# Side-chain swaps in a nanobody against an EthD family reductase

The target was an EthD family reductase from Pseudomonadota, and the site comprised a helical stretch and a neighbouring strand.

Target sequence: MIRITGTYVWREGARFDHETYEREHMALTRELLTPLGLTRLEAERFLHPKGPRAGEPVAATNAYFASLEQAQAALAQAGAQLAAHVAQYTDLQPQLRLSQLTSIA

Starting nanobody (VHH): EVQLLESGGGEVQPGGSLRLSCAASGFTGDELAMSWYRQAPGKQREWVSVITDGGSTKYAESVKGRFTISRDNAKNTLYLQMSSLRAEDTAVYYCAKLLRDGGLLSLYWGQGTLVTVKP

Structure prediction before any mutation:
Amino acid sequence: MIRITGTYVWREGARFDHETYEREHMALTRELLTPLGLTRLEAERFLHPKGPRAGEPVAATNAYFASLEQAQAALAQAGAQLAAHVAQYTDLQPQLRLSQLTSIA
Amino acid sequence: EVQLLESGGGEVQPGGSLRLSCAASGFTGDELAMSWYRQAPGKQREWVSVITDGGSTKYAESVKGRFTISRDNAKNTLYLQMSSLRAEDTAVYYCAKLLRDGGLLSLYWGQGTLVTVKP
């Protein structure tokens, strides 16, 4: 199992519209990535009761694929359109990572 | 400094062929994939083809059977062989590189090369 994670890290004075992100960006991500082998999609909202401080994560997208080749091709194919949509909900840039998951329990 | 430099664009008749090149220089880290995109006047940029570091290739339906993507690792160069060209293939073609460095992924773009298929 391969996961692409995009994490948004808070910057002082940043804007992050969680409603648009969870609704519109996740819908677009599902639409573009499902034909490219997406098997699971998650949006994380990090909990900050008193608001986030600079350097703390506020949101993350987790996209799952069966193979490394599918994940790489999906990001190379759909990444530009997904990146263009980011400005609709935030002025942060996501930090993207690629990992392999091993199921333990 | 990192650079992706496309070349090989030009004018061609319908049914003709062109080979685009994209020379990569200055990059550190692991190349995960390279791809071609294109943008026709007044249109959104669209994906054309991808080749991964494992050698797997994929193509947009509109170019399957006519375009071939390939990679020369010794020359650090990406190619797009285009044949049976049509008027609808007229666009600026962009090279893109998906790179992993320090655990983070980045997508880099070239400046583009113009392909014109004359009516």
């Amino acid at each position: 199992m391969i996961r692409i994670t995009g994490t948004y890290v808070w910057r002082e004075g940043a804007r992050f519209d969680h409603e648009t992100y969870e609704r519109e960006h996740m819908a677009l991500t599902r639409e573009l990535l499902t034909p490219l082998g997406l098997t699971r999609l998650e949006a994380e909202r990090f909990l900050h009761p008193k608001g986030p401080r600079a350097g703390e994560p506020v949101a993350a997208t987790n996209a799952y694929f069966a193979s490394l080749e599918q994940a790489q091709a999906a990001l190379a194919q759909a990444g530009a359109q997904l990146a263009a949509h980011v400005a609709q909900y935030t002025d942060l840039q996501p930090q993207l990572r690629l990992s392999q998951l091993t199921s333990i329990a | 400094e990192v650079q992706l430099l496309e070349s090989g664009g030009g004018e061609v008749q319908p049914g003709g062929s062109l080979r685009l090149s994209c020379a990569a220089s200055g990059f550190t880290g692991d190349e995960l994939a390279m791809s071609w995109y294109r943008q026709a006047p007044g249109k959104q940029r669209e994906w054309v083809s991808v080749i991964t570091d494992g050698g797997s290739t994929k193509y947009a339906e509109s170019v399957k059977g006519r375009f071939t993507i390939s990679r020369d690792n010794a020359k650090n160069t990406l190619y797009l062989q285009m044949s049976s060209l049509r008027a609808e293939d007229t666009a600026v073609y962009y090279c893109a590189k998906l790179l992993r460095d320090g655990g983070l992924l980045s997508l880099y773009w070239g400046q583009g090369t113009l392909v014109t298929v004359k009516p």

Residues are numbered sequentially along each chain, not by an antibody scheme. All structures and outcomes came from computation, and none was measured in an experiment.

In the starting model, the binder's CDR1, CDR2 and framework met the target's helical stretch from E69 to A80, while CDR3 also reached the target strand at Q95 to L98. Each mutant was compared with the baseline, the best design up to that point, and swaps were discarded unless noted as kept.

## 1. G103I

G103 in CDR3 grazed target L96 and R97. According to the structural model, G103I decreased binding. The mutant could not be placed reliably, so contacts offered no explanation, though the loop may have needed glycine's backbone freedom.

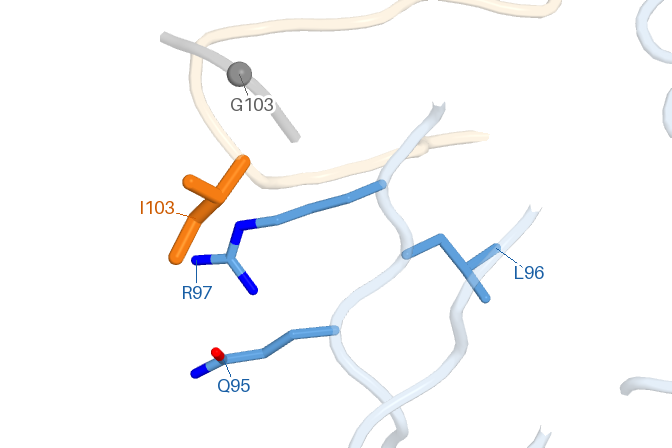
G103I laid onto the baseline pose near target Q95, L96 and R97, with the old side chain gray, the new one orange and target residues blue. Only one of the repeated predictions is pictured each time, with dashes for its possible hydrogen bonds; only those that persist from model to model count as bonds in the text.

## 2. K58R

K58 in CDR2 only brushed target A73. In the K58R mutant, the predicted interaction was strengthened, and the swap was kept. R58 formed a salt bridge with target E69 and rested on A73, while binder S56 also settled against E69. Arginine's longer reach and broad guanidinium group probably engaged a carboxylate that lysine had missed.

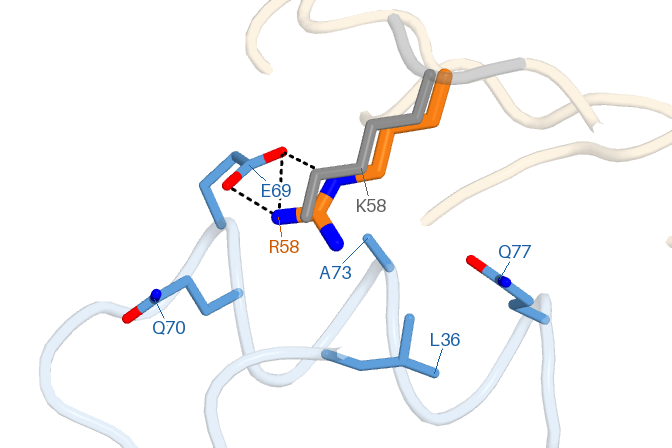
K58R beside target E69, Q70, A73 and Q77.

## 3. L105E

L105 in CDR3 shared a backbone hydrogen bond with target L96 and lay against target L96, R97 and L98. Were L105E adopted, the target would be expected to be held far more weakly. No dependable pose emerged. A charge was plausibly costly to bury among the strand's leucines.

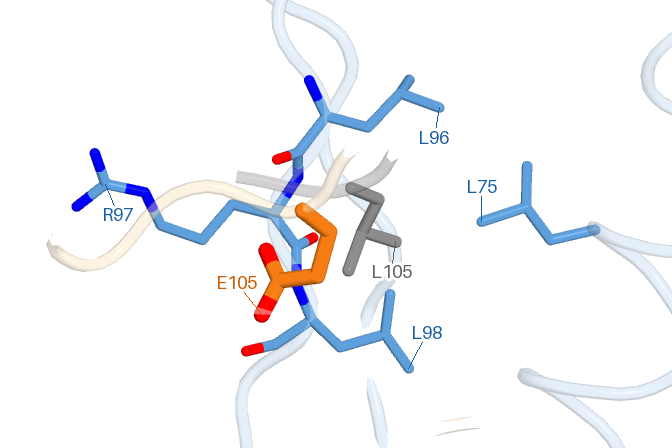
L105E beside target L75, L96, R97 and L98.

## 4. L104Y

L104 in CDR3 leaned on target R97. Set against the baseline, L104Y was predicted to bind more weakly. Y104 contacted target Q95 and R97 and hydrogen-bonded to the latter. Elsewhere, binder T52 gained packing against target E69, and binder V50 left target A76. The added contacts did not explain the decline.

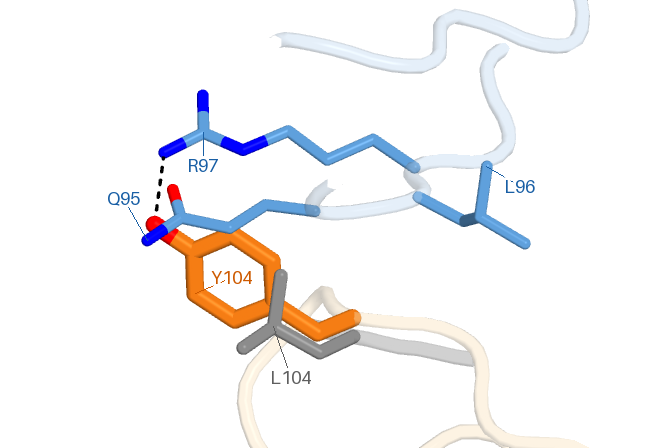
L104Y beside target Q95, L96 and R97.

## 5. R100W

R100 in CDR3 had only glancing contact with target L98. The model indicated that R100W decreased binding. W100 was just as marginal, leaving the cause unclear. This peripheral position may have favored a charged, well-solvated side chain.

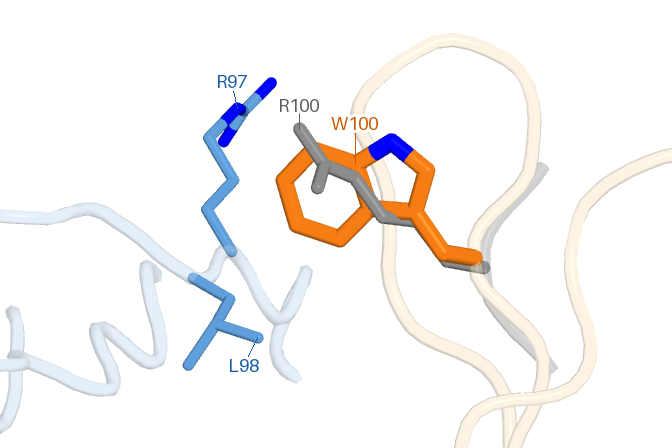
R100W beside target R97 and L98.

## 6. R58I

Binder R58 paired with target E69 and rested on A73. With R58I, the computed interaction was weakened. I58 merely skimmed target A73 and Q77, and binder S56 lost its packing against target E69, although binder T52 gained some. The loss of the salt bridge was the likely cause.

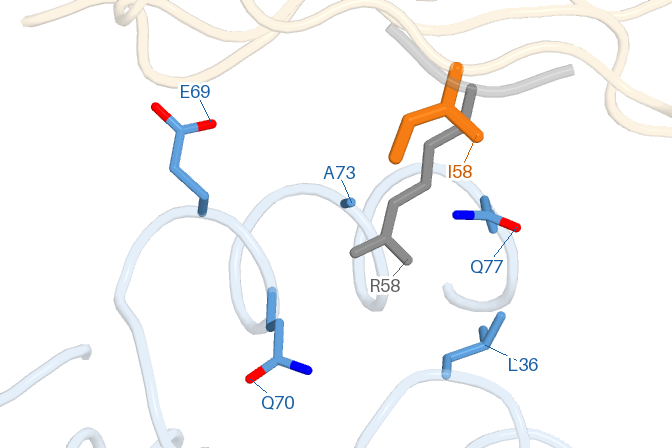
R58I beside target E69, Q70, A73 and Q77.

## 7. L98W

The binder's L98, in CDR3, lay against target L75. With L98W adopted, the target was predicted to be held more tightly, and the swap joined K58R in the baseline. W98 hydrogen-bonded to the backbone of target L75 and covered L75, A76, G79 and L96. Binder L104 reached target Q95 and binder L107 reached target A80, while binder L32 lost packing against target Q72. The indole seemed to suit this spot by spanning helix and strand while offering an NH donor.

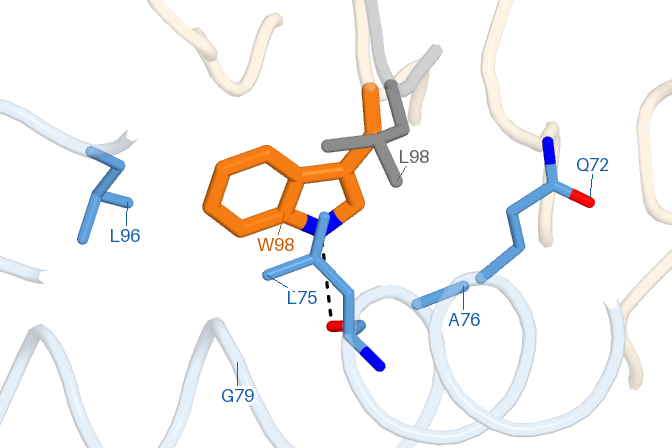
L98W beside target L75, A76, G79 and L96.

## 8. W98F

Binder W98 spanned target L75, A76, G79 and L96 and bonded to the L75 backbone. Compared with the baseline, W98F bound far more weakly in the model. F98 retained only packing against target L75. Binder L104 lost target Q95, and binder L32 again leaned on target Q72. Aromaticity alone was apparently insufficient, since phenylalanine, like leucine, lacked both the indole's breadth and its donor.

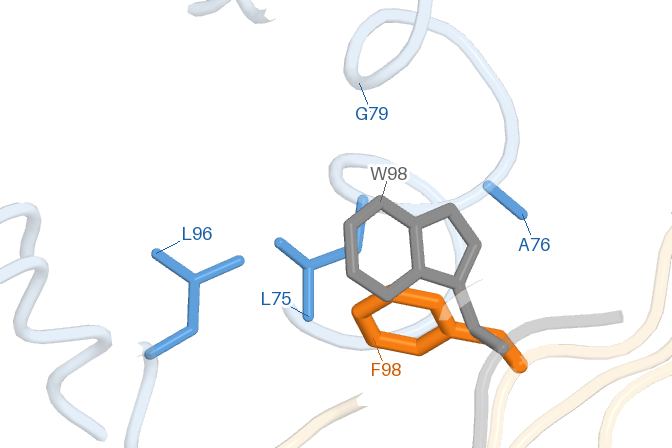
W98F beside target L75, A76, G79 and L96.

## 9. L105Y

Binder L105 still lay along target L96 to L98, bonded backbone to backbone with L96. By the model's account, L105Y greatly decreased binding. Y105 kept those contacts, and binder L32 gained packing against target Q72 and L75, so the contacts revealed no cause. Together with L105E, the result suggested a need for a nonpolar side chain of moderate size.

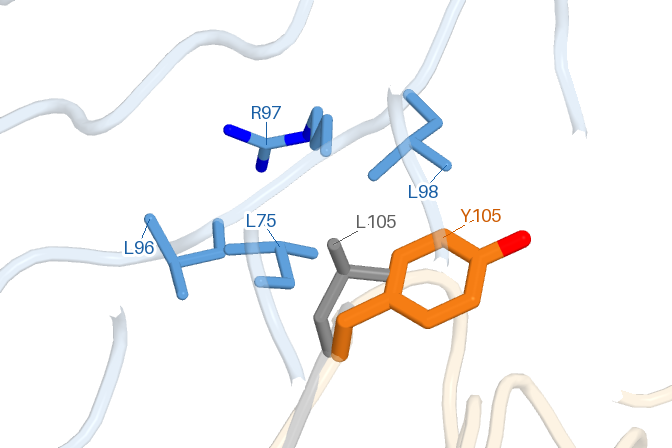
L105Y beside target L75, L96, R97 and L98.

## 10. L32W

L32 in CDR1 hydrogen-bonded through its backbone to target Q72 and touched target L98. In the L32W mutant, the predicted interaction was greatly weakened. W32 kept the bond and lay against target A71, Q72 and L75, and binder S35 bonded to the backbone of target A76. However, binder L104 and L105 lost target Q95 and R97, respectively. The larger ring may have gained helix contact at the strand's expense.

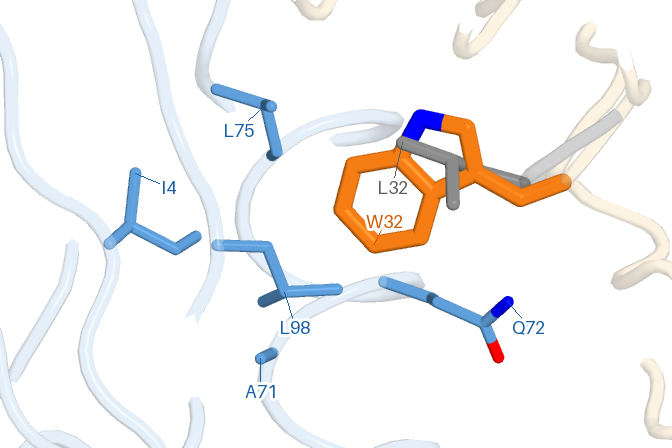
L32W beside target A71, Q72, L75 and L98.

## 11. A33S

A33 in CDR1 sat at the fringe of target Q72 and A76. With A33S in place, the target was expected to be held more tightly, and the swap was kept alongside K58R and L98W. S33 touched the same residues just as lightly, so contacts did not account for the gain. The hydroxyl might have steadied the loop.

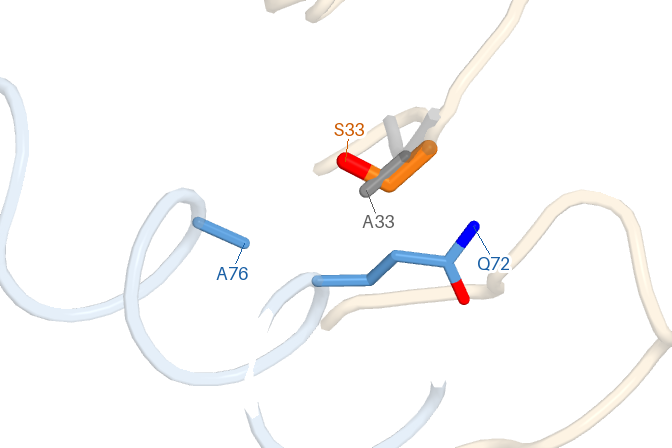
A33S beside target Q72 and A76.

## 12. D53L

D53 in CDR2 hydrogen-bonded to target Q72. Relative to the baseline, D53L was computed to bind far more weakly. L53 scarcely reached Q72, and target E69 lost both its packing with binder S56 and its salt bridge with binder R58. Removing a polar anchor appeared to unsettle the wider loop.

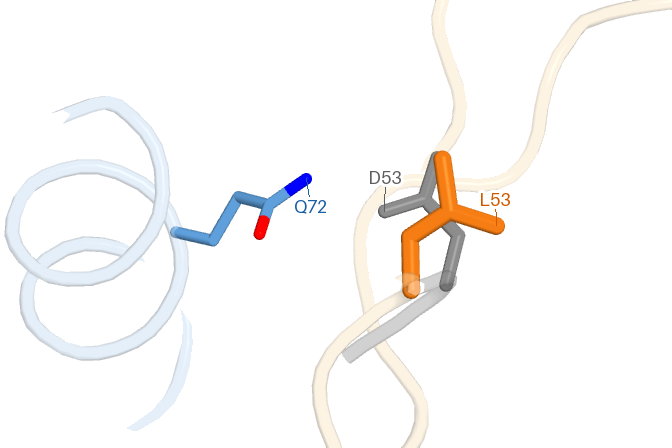
D53L beside target Q72.

## 13. S35F

S35 in CDR1 lightly touched target A76. According to the model, S35F sharply decreased binding. F35 pressed against A76, and binder Y37 bonded to the backbone of target Q77. Binder D53 traded its side-chain bond to target Q72 for a backbone one, and binder L107 lost target A80. A bulky ring so close to the helix probably displaced its neighbours.

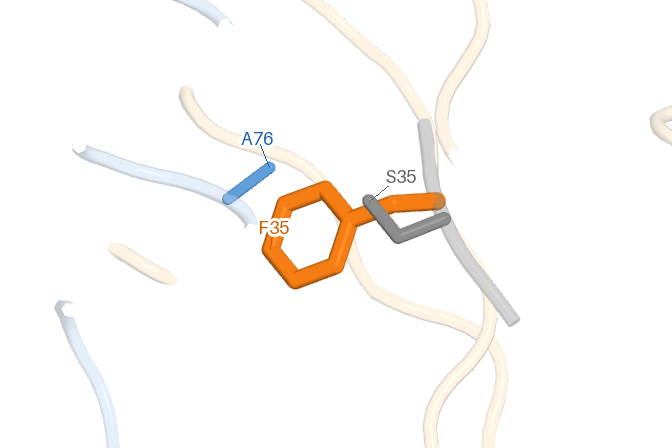
S35F beside target A76.

## 14. L32S

Binder L32 still contacted target L98 and bonded through its backbone to target Q72. In the L32S mutant, the modelled interaction was much weakened. S32 only grazed Q72, binder T52 shifted from target Q72 to A73, and binder R58 lost its salt bridge. Given that tryptophan also fared poorly, leucine's intermediate, nonpolar bulk seemed to help seat the binder.

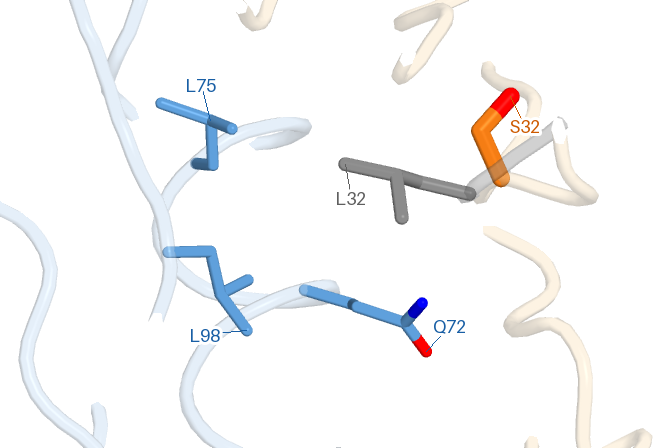
L32S beside target Q72, L75 and L98.

## 15. R100W

This swap recurred on the baseline now carrying L98W and A33S, where binder R100 still just brushed target L98. Had R100W been adopted, the predicted hold on the target would have been far weaker. This time W100 lay against target L98 and binder L32 against target Q72, but binder S56 lost a hydrogen bond to target E69. The new packing may have come at the cost of polar contact elsewhere.

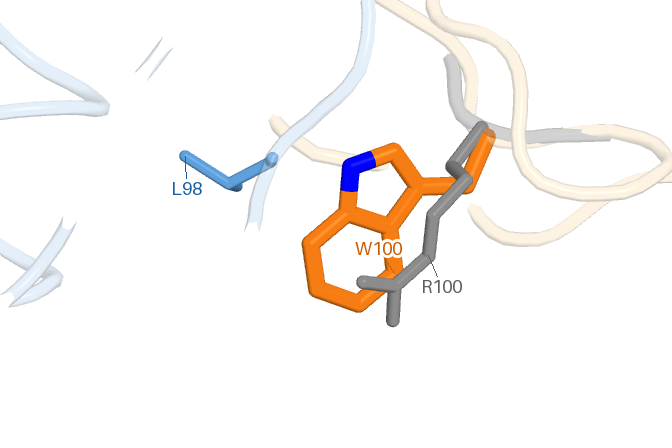
R100W beside target L98.

## 16. L104G

Binder L104 rested on target Q95 and R97. Next to the baseline, L104G was the weaker binder in the prediction. G104 made only faint contact with target L96. Lost packing and a looser backbone were plausible causes, although L104Y had suggested that more bulk was no benefit either.

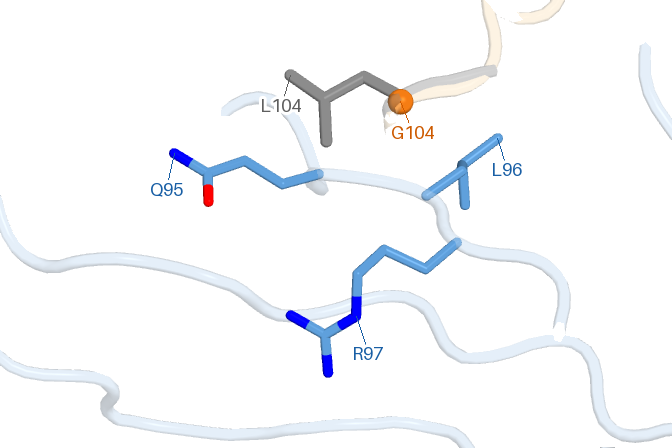
L104G beside target Q95, L96 and R97.

## 17. M34S

M34 in CDR1 made no lasting contact with the target. In the structural model, M34S left binding about the same, and the baseline stood. S34 likewise stayed off the target, which probably explained the tolerance, although binder D53 lost its hydrogen bond to target Q72.

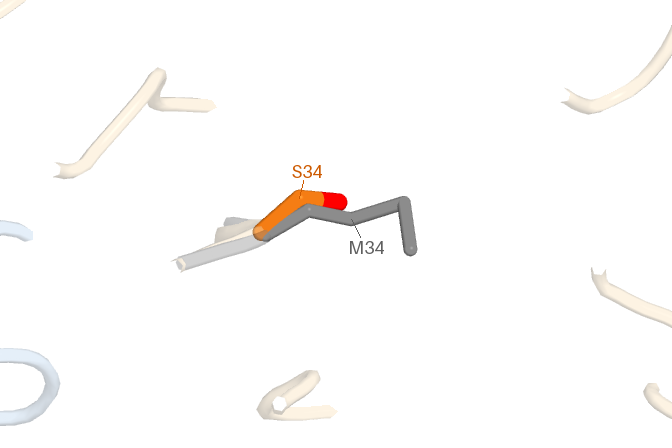
M34S, with no target residue near enough to be drawn.

## The final design and what the target favored

The best design carried A33S+K58R+L98W. It was predicted to bind far better than the starting nanobody, with a confidently modelled interface.

Final sequence: EVQLLESGGGEVQPGGSLRLSCAASGFTGDELSMSWYRQAPGKQREWVSVITDGGSTRYAESVKGRFTISRDNAKNTLYLQMSSLRAEDTAVYYCAKWLRDGGLLSLYWGQGTLVTVKP

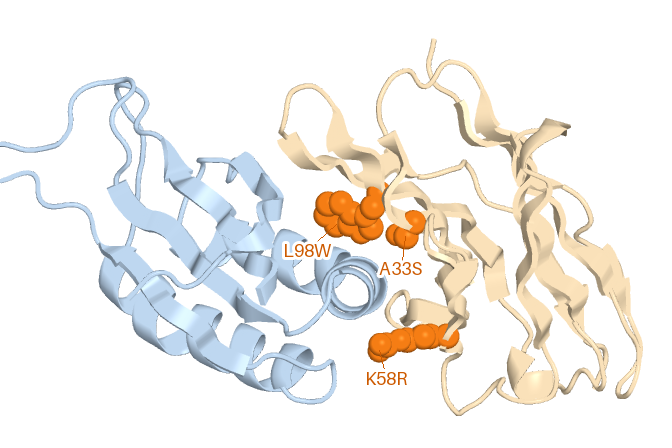
The final complex, with the target pale blue, the binder pale orange and the side chains changed by A33S+K58R+L98W as orange spheres.

The predictions favored polar partners for target E69 and Q72: binder R58 for a salt bridge, and binder S56 and D53 for hydrogen bonds. Between helix and strand they favored tryptophan at binder position 98, covering target L75, A76 and L96 while bonding to the helix backbone. Leucine fared best at binder positions 104 and 105 along the strand, and at 32 between target Q72 and L98. Serine was preferred to alanine at 33, for reasons unresolved. Binder Y37, W47, V50, L107 and W109 completed the surface over target A76, Q77 and A80, but were never varied.

The predictions disfavored large aromatics at binder positions 32, 35, 100, 104 and 105, a negative charge at 105, and aliphatic replacements at 53 and 58. They also argued against trimming L32 or L104, or replacing G103 with isoleucine. Extra local contact was a poor guide on its own, since the favored design engaged the helix's polar end, its nonpolar face and the strand together.